# Nanobody design against a CaMKII association-domain protein

The target is a bacterial protein containing a calcium/calmodulin-dependent protein kinase II (CaMKII) association domain.

Target sequence: MSKRPEEILEAWVSAINSGDVDGVLAMYDEGSVLIPTFSNKMINTPALLREYFEKLAARERLSVSLHRKKVIVQHIRGEVYSMSGLYCWQFDVDDELLSFEARFSYVVDMALPAPILHHHSSQIPRML

Starting nanobody, numbered sequentially along the chain: QVQLVESGGGLVQPGGSLRLSCAASRSISGSASWGWYRQAPGKERESVASHFGEDLSLYADSVKGRFTISRDNAKNTVYLQMNSLKPEDTAVYYCTTRDRSESGLSWGQGTQVTVSS

The two are predicted to dock like this:
Amino acid sequence: MSKRPEEILEAWVSAINSGDVDGVLAMYDEGSVLIPTFSNKMINTPALLREYFEKLAARERLSVSLHRKKVIVQHIRGEVYSMSGLYCWQFDVDDELLSFEARFSYVVDMALPAPILHHHSSQIPRML
Amino acid sequence: QVQLVESGGGLVQPGGSLRLSCAASRSISGSASWGWYRQAPGKERESVASHFGEDLSLYADSVKGRFTISRDNAKNTVYLQMNSLKPEDTAVYYCTTRDRSESGLSWGQGTQVTVSS
């Protein structure tokens, strides 16, 4: 039986929380596209991807926690899946630990050694 | 562009062990991913194990607890330690690597593993 797509998401969370930038980058396909929570740029080159995650990993008390019960996995075709859900980022802003809820989607091809083809992450809109 | 050479396959009895090696022709980035895949006669190739970054490894359910992927950056080599082998593990085993900075996948030629009594 093949690896399950949820295991990629768990490995990604683990790599983020341990500050393993090389581990995070290794999960993204060469042609991957990231639409990140904490930048206004679309990330579609290896150099931009490294820059983004290095800056993110440099934040004090960075963590991400997954709302596991809210993850929806869809089988698209063959070994290709989408995963949608919510996670919560935390890190220091001006010496205060803040939380940022975000919605995500990943498209993964489980037949590839670097399975993430697409990753969209956006902060949940705030209602005042 | 990178050349990969697998070795360490052979004939082994059920319950036995083998260690496969995959040597790269040059240094491979720490951000590269490595994979072991296998293909049995008449079946599609399947992912067996993946290695990311420093110490992240994922395994197919059929091999969890029996197989271990590891990496030696000084030797540009990835290994697959296969313990408690079963007849179902009989296949040609291939390694591959994907460097974020390079186009395309690199594959080795494969090494045969045969598990039979």
């Amino acid at each position: 039986m093949s690896k399950r797509p949820e295991e990629i998401l768990e490995a990604w969370v683990s790599a983020i929380n341990s500050g393993d930038v090389d581990g995070v980058l290794a999960m993204y396909d060469e042609g991957s596209v990231l639409i990140p929570t904490f930048s206004n740029k679309m990330i579609n080159t290896p150099a931009l991807l490294r820059e983004y995650f290095e800056k993110l990993a440099a934040r004090e008390r960075l963590s991400v926690s997954l709302h596991r019960k809210k993850v929806i996995v869809q089988h698209i075709r063959g070994e290709v899946y989408s995963m949608s859900g919510l996670y919560c980022w935390q890190f220091d802003v001006d010496d205060e630990l803040l939380s940022f809820e975000a919605r995500f989607s990943y498209v993964v091809d489980m037949a590839l050694p670097a399975p993430i083809l697409h990753h969209h992450s956006s902060q949940i809109p705030r209602m005042l | 562009q990178v050349q990969l050479v697998e070795s360490g396959g052979g004939l082994v009895q059920p319950g036995g062990s083998l260690r496969l090696s995959c040597a790269a022709s040059r240094s491979i980035s720490g951000s590269a991913s490595w994979g072991w895949y296998r293909q049995a006669p008449g079946k599609e190739r399947e992912s067996v194990a993946s290695h990311f970054g420093e110490d992240l490894s994922l395994y197919a359910d059929s091999v969890k607890g029996r197989f271990t992927i590891s990496r030696d950056n000084a030797k540009n080599t990835v290994y697959l330690q296969m313990n408690s082998l079963k007849p179902e593990d009989t296949a040609v085993y291939y390694c591959t690597t994907r460097d974020r900075s390079e186009s395309g996948l690199s594959w080795g030629q494969g090494t045969q593993v045969t598990v039979s009594s």

All structures and binding changes here are computational predictions, not experimental observations.

## Step 1: S101E

Owing to S101E, the complex is predicted to strengthen. Ser101, in the binder's CDR3, has no lasting contact with the target, while the longer glutamate just reaches the target's Pro46 and Arg50. A negative charge near that arginine may be favorable, although the contact is marginal and no salt bridge appears. The gain comes despite the binder's Asp55 now lying near the like-charged Asp20 of the target. S101E is carried forward.

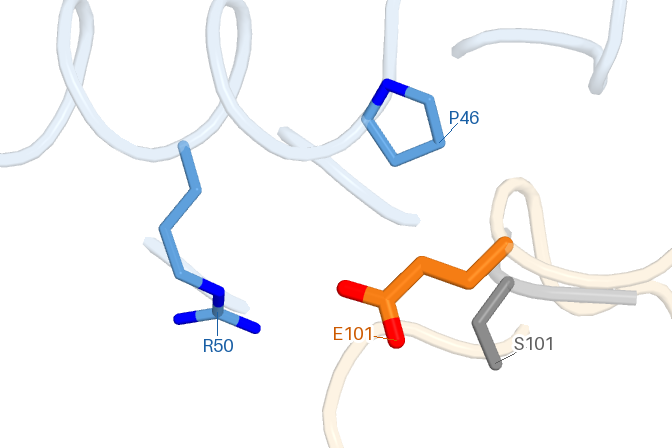
S101E beside the target's Pro46 and Arg50, with the old side chain in gray, the new one in orange and target residues in blue. In every panel, a dashed line is a polar contact in that particular model; the text counts only contacts that most of the models share.

## Step 2: S31R/L56Y/Y59W

S31R/L56Y/Y59W: a far worse binder in the prediction. In the parent, Ser31 of CDR1 rests against the target's Asp22 and Leu25, and hydrogen-bonds to its Arg50 and, backbone to backbone, its Ala26. In CDR2, Leu56 touches the target's Ala15 and Tyr59 grazes its Glu7.

The variant cannot be placed reliably on the target, so there are no new contacts to interpret. All three side chains grow, which suggests crowding, but this step cannot separate their effects. The parent is kept.

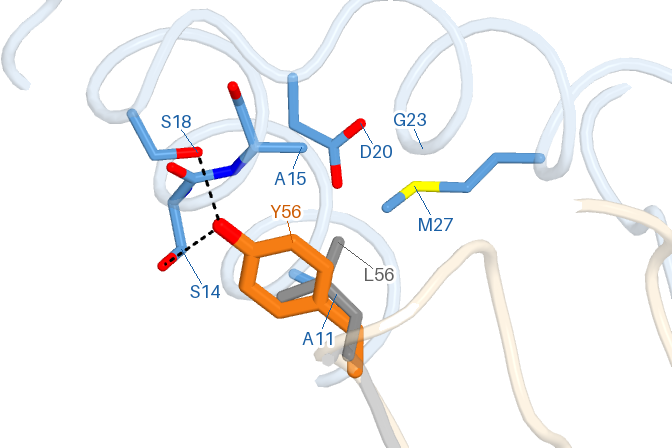
L56Y with nearby target residues, including Ala11, Ala15 and Met27.

## Step 3: E54K

The E54K variant's engagement with the target likely intensifies, according to the model. Position 54 in CDR2 hydrogen-bonds to the target's Asp20 through its backbone, and does so with either side chain. The binder's Asp55, meanwhile, no longer sits close to that aspartate.

Lysine forms no salt bridge, so the likely benefit is general electrostatics: a loop with two adjacent acidic residues becomes less negative where it faces an acidic part of the target. E54K joins the parent.

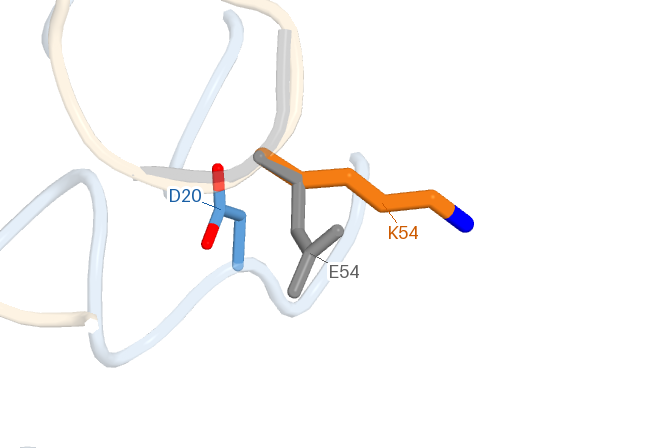
E54K next to the target's Asp20.

## Step 4: S31I

Owing to S31I, the modelled complex weakens. Ser31 lies against the target's Asp22 and Leu25, whereas isoleucine keeps no stable contact at all. The binder's Ser33 also loses its packing with the target's Ala26 and Pro113, and its hydrogen bond to the Pro113 backbone.

The framework picks up contacts, from Tyr37 to the target's Leu112 and Pro113 and from Asp61 to its Arg4, but these do not compensate. A branched, nonpolar side chain probably fits poorly in this partly polar site and shifts the binder. Ser31 stays.

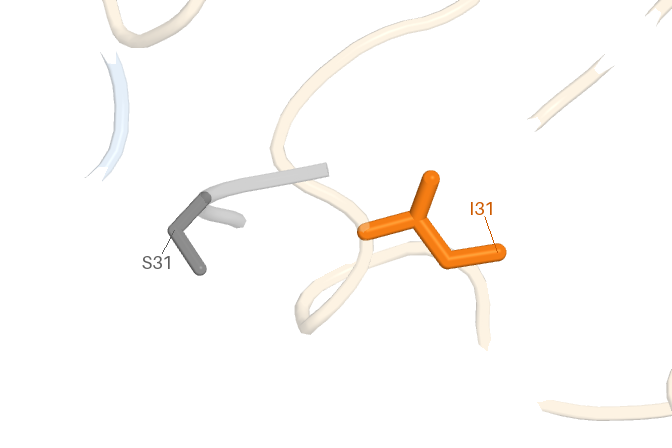
S31I, with the old binder superimposed on the new pose and no target residue near enough to be drawn.

## Step 5: L56I/R100K

L56I/R100K: a better binder, as computed. In CDR2, Ile56 keeps leucine's contact with the target's Ala15 and adds Met27, so its branching appears to suit this nonpolar patch. In CDR3, Arg100 lies against the target's Leu25 and Pro46. Lys100 stays against Pro46 and donates hydrogen bonds to the backbone of the target's Leu25 and Tyr28.

Lysine's compact amino group may fit among those backbone carbonyls more easily than arginine's broad, flat tip. Either mutation could account for the gain, and both are carried forward.

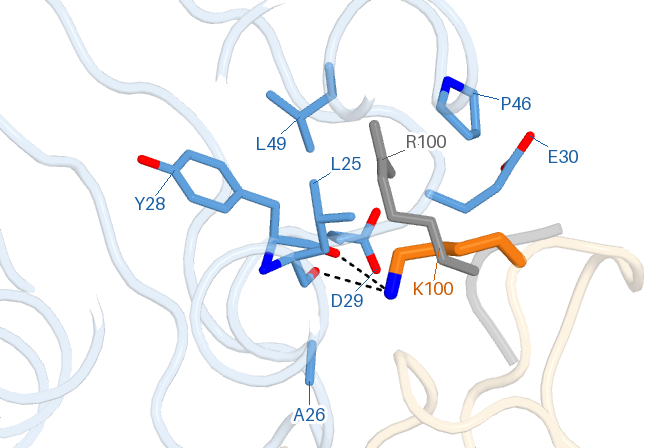
R100K among target residues including Leu25, Tyr28 and Pro46.

## Step 6: S31R

The S31R variant's engagement with the target is expected to fade sharply. Arginine still touches the target's Asp22, but loses serine's contact with Leu25 and its hydrogen bonds to Ala26 and Arg50. The binder's Ser33 lets go of the target's Ala26 and the Pro113 backbone, and Ile56 leaves Met27. New contacts from the binder's Tyr37 and Arg98 do not make up for this.

Arginine is probably too long here, and it brings a positive charge toward the target's Arg50. This mutation alone could explain the outcome of step 2, though the parent has since changed. It is dropped.

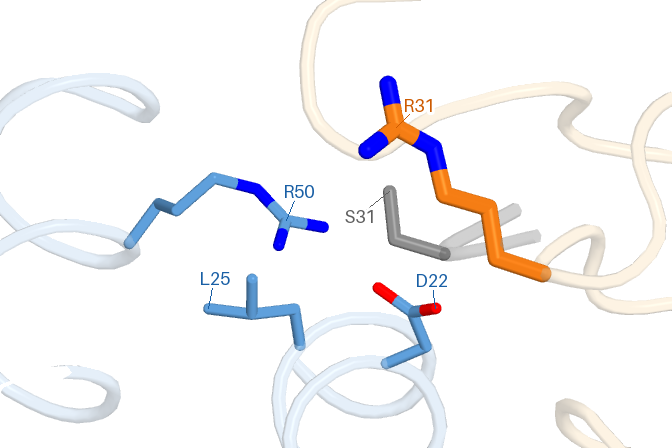
S31R with the target's Asp22, Leu25 and Arg50.

## Step 7: S50H

Owing to S50H, the predicted complex weakens greatly. Ser50 in CDR2 hydrogen-bonds to the target's Lys3. Histidine gives up that bond, and instead bonds to the backbone of the target's Leu112 and leans on Pro113.

The new contacts look reasonable, so they do not readily explain a loss this large. The bond to Lys3 may be especially valuable, or the ring may be too bulky for the space. Ser50 is retained.

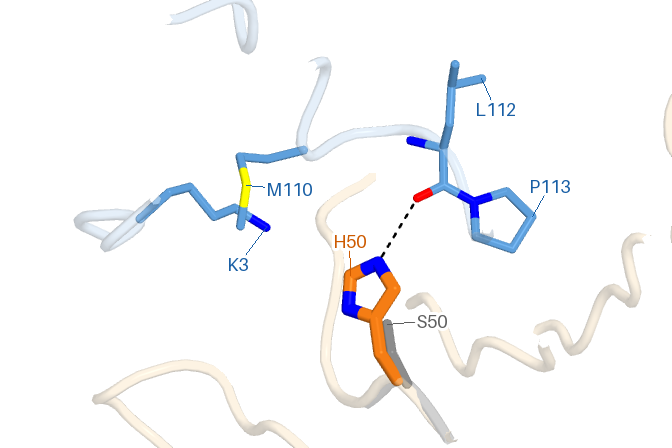
S50H with the target's Lys3, Met110, Leu112 and Pro113.

## Step 8: F52I

F52I: a far worse binder by prediction. Phe52 in CDR2 sits in a hydrophobic patch formed by the target's Ile8, Ala26, Met27 and Pro115. With isoleucine, the model finds no dependable way to seat the nanobody.

Since both residues are nonpolar, hydrophobicity alone seems insufficient. The broad ring probably spans the patch in a way that a shorter, branched chain cannot. The parent keeps Phe52.

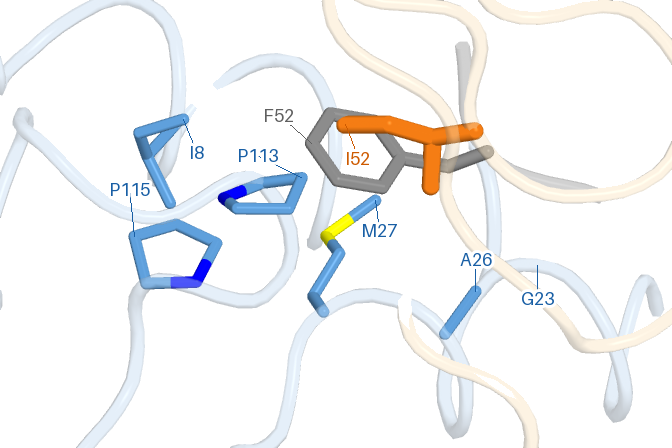
F52I with surrounding target residues, including Ile8, Ala26, Met27 and Pro115.

## Step 9: G30N/S31F/I56Y

The G30N/S31F/I56Y variant's modelled engagement with the target fades steeply. In CDR1, Gly30 skims the target's Asp22, and Ser31 is held by its Asp22, Leu25, Ala26 and Arg50. Neither Asn30 nor Phe31 keeps a consistent contact. Tyr56 retains the target's Ala15 but trades Met27 for Ala11 and Ser14.

The binder's Ser33 again separates from the target's Ala26 and the Pro113 backbone, and Arg98 loses its salt bridge to the target's Asp29, while Tyr37 and Arg98 find other contacts. The resemblance to steps 4 and 6 makes bulk at position 31 a suspect, but the mutations are not separated here. None is kept.

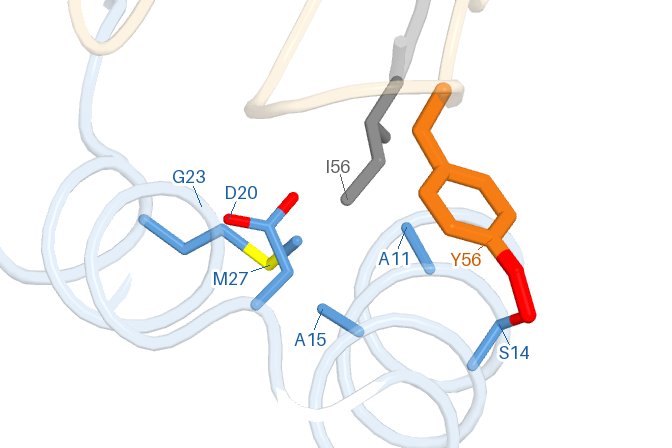
I56Y with target residues including Ala11, Ser14, Ala15 and Met27.

## Step 10: S33A

Owing to S33A, the complex is computed to strengthen. Ser33 in CDR1 touches the target's Ala26 and hydrogen-bonds to the backbone of its Pro113. Alanine cannot make that side-chain bond, but nestles against Ala26, Pro113 and Ala114. The binder's Lys100 also gains contact with the target's Glu30, while Ser31 loses its backbone bond to Ala26.

The site is lined with alanine and proline, so a methyl group plausibly suits it better than a hydroxyl that must shed water to enter. S33A is carried forward.

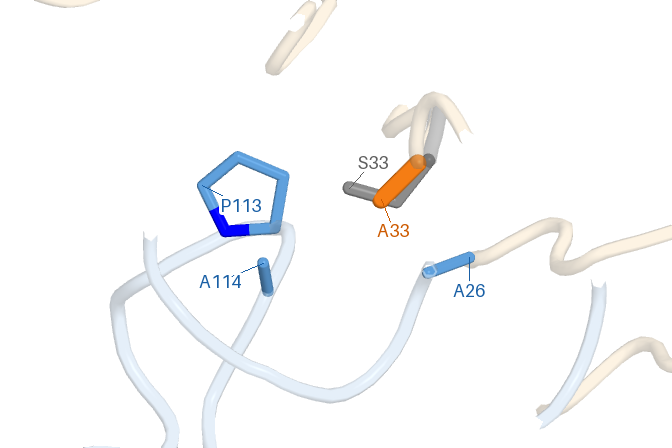
S33A against the target's Ala26, Pro113 and Ala114.

## Step 11: G30T

G30T: essentially no change in predicted binding. Threonine turns glycine's faint contact with the target's Asp22 into a hydrogen bond. However, the binder's Lys54 loses its backbone bond to the target's Asp20, and the two changes may cancel. The parent is unchanged.

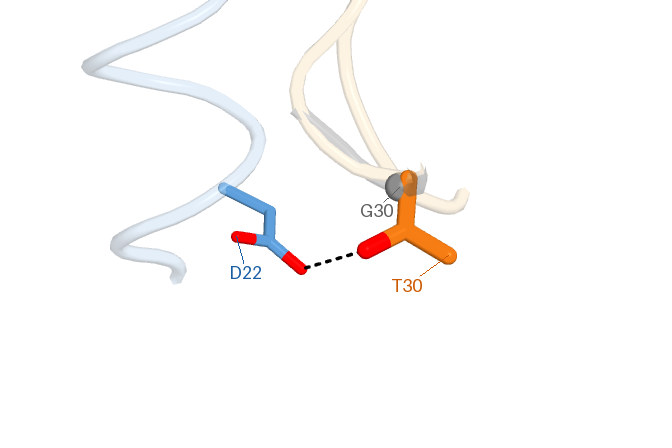
G30T beside the target's Asp22.

## Step 12: G30N

The G30N variant's engagement with the target likely remains steady in the model. Asparagine makes fuller contact with the target's Asp22 than glycine does, but the backbone bond from the binder's Lys54 to the target's Asp20 again disappears.

Position 30 thus seems to tolerate small polar residues without profiting from them. It also suggests that the loss in step 9 comes mainly from the other two mutations. Gly30 stays.

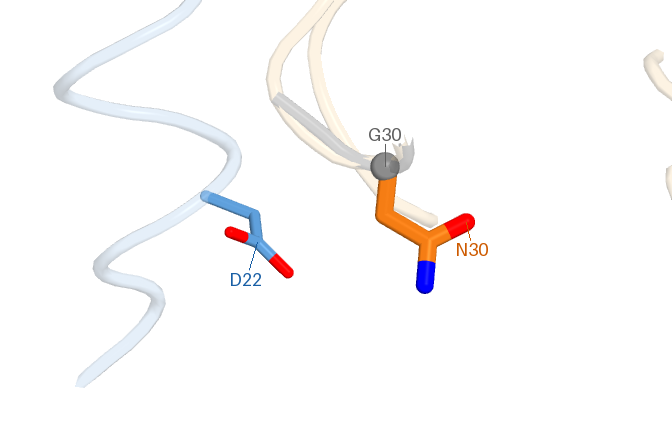
G30N beside the target's Asp22.

## Step 13: S103K

With S103K, the complex is predicted to hold about as well as before. Neither serine nor lysine at this CDR3 position makes a persistent contact with the target. The added positive charge finds no partner, even with the target's Glu30 in the vicinity, and the mutation is not adopted.

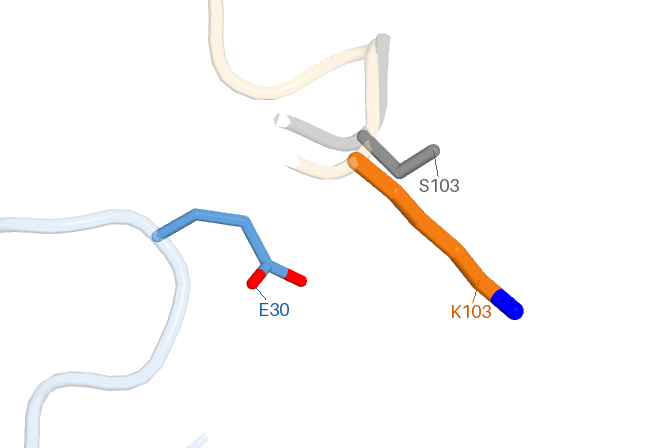
S103K and the target's Glu30.

## Step 14: S31D/L58I/R98A

S31D/L58I/R98A: a better predicted binder. Asp31 keeps serine's contacts with the target's Asp22 and Leu25, and replaces the hydrogen bond to its Arg50 with a salt bridge. Aspartate is short and polar, which may explain why it stays in place despite the like charge of Asp22.

In CDR2, Ile58 retains leucine's contacts with the target's Glu7, Ile8 and Ala11 and adds Lys3, while the neighboring Ile56 also reaches Ala11. In CDR3, Ala98 touches only the target's Pro113, giving up arginine's salt bridges to Asp29 and Glu30 and its contact with Ala114. Those bridges appear dispensable in this combination, but no single mutation can be credited with the gain. All three are carried forward.

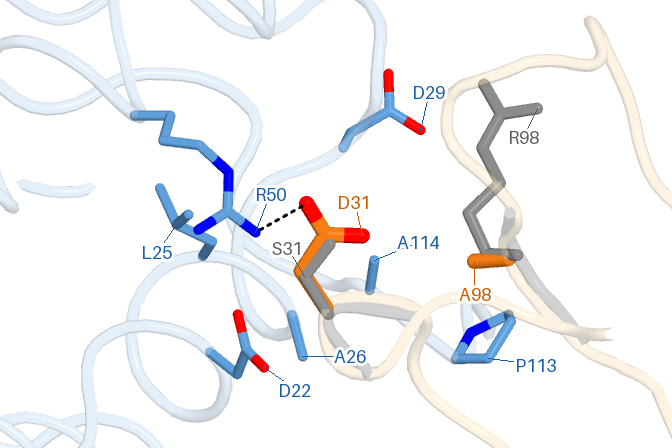
S31D and R98A with target residues including Asp22, Leu25, Asp29, Arg50 and Pro113.

## Step 15: A98L

The A98L variant's computed engagement with the target remains about the same. Alanine sits against the target's Pro113, whereas leucine only brushes its Asp29, Glu30, Pro113 and Ala114. The binder's Ile56 also loses the target's Ala11. The larger nonpolar side chain seems to find no snug fit beside the acidic residues, and Ala98 is kept.

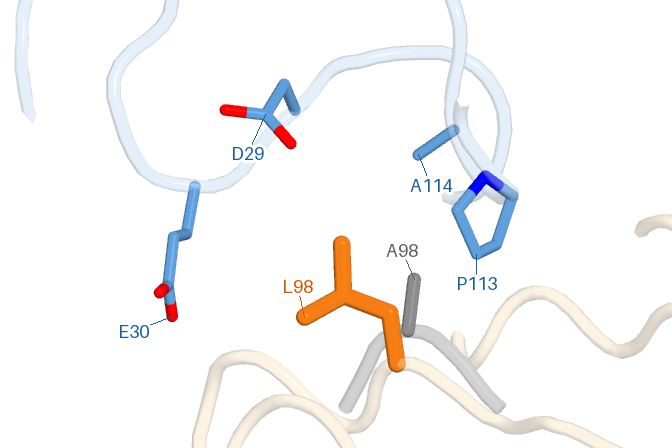
A98L with the target's Asp29, Glu30, Pro113 and Ala114.

## Final design

The best design is the product of step 14 and carries S31D/S33A/E54K/L56I/L58I/R98A/R100K/S101E. It is predicted to bind far better than the starting nanobody, and its interface is modelled with confidence.

Final sequence: QVQLVESGGGLVQPGGSLRLSCAASRSISGDAAWGWYRQAPGKERESVASHFGKDISIYADSVKGRFTISRDNAKNTVYLQMNSLKPEDTAVYYCTTADKEESGLSWGQGTQVTVSS

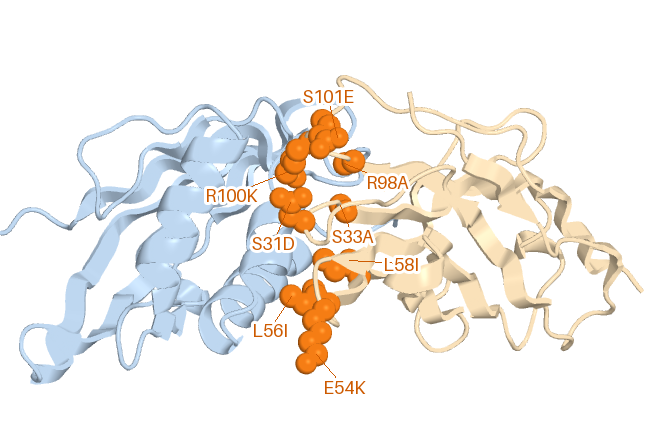
The whole final complex, with the target in pale blue, the binder in pale orange and side chains that differ from the start as orange spheres.

## What the target wants from a binder

The predictions favor a closely fitted nonpolar center. The binder's Phe52 covers the target's Ile8, Ala26, Met27 and Pro115, and Ala33 fits against its Ala26, Pro113 and Ala114. Isoleucines at binder positions 56 and 58 extend this packing along the target's helix from Glu7 to Ala15, though each is tested only alongside other mutations. The binder's Thr96, Ala98 and Leu105 gather around the target's Pro113.

Around that center, they favor well-matched polar residues. Binder position 31 suits a short serine or aspartate facing the target's Arg50, and Glu101 helps nearby. The binder's Ser47 and Ser50 bond to the target's Lys3, Lys64 pairs with its Glu7, and Lys100 reaches the backbone of its Leu25 and Tyr28. Near the target's Asp20, lysine is preferred to glutamate at binder position 54.

The changes to avoid are bulky or nonpolar residues at binder position 31, histidine at 50 and loss of the ring at 52. Tyrosine at 56 appears only in much weaker predicted combinations, so its own effect is uncertain. Larger side chains in place of Gly30, Ala98 or Ser103 bring no predicted gain in the variants tried.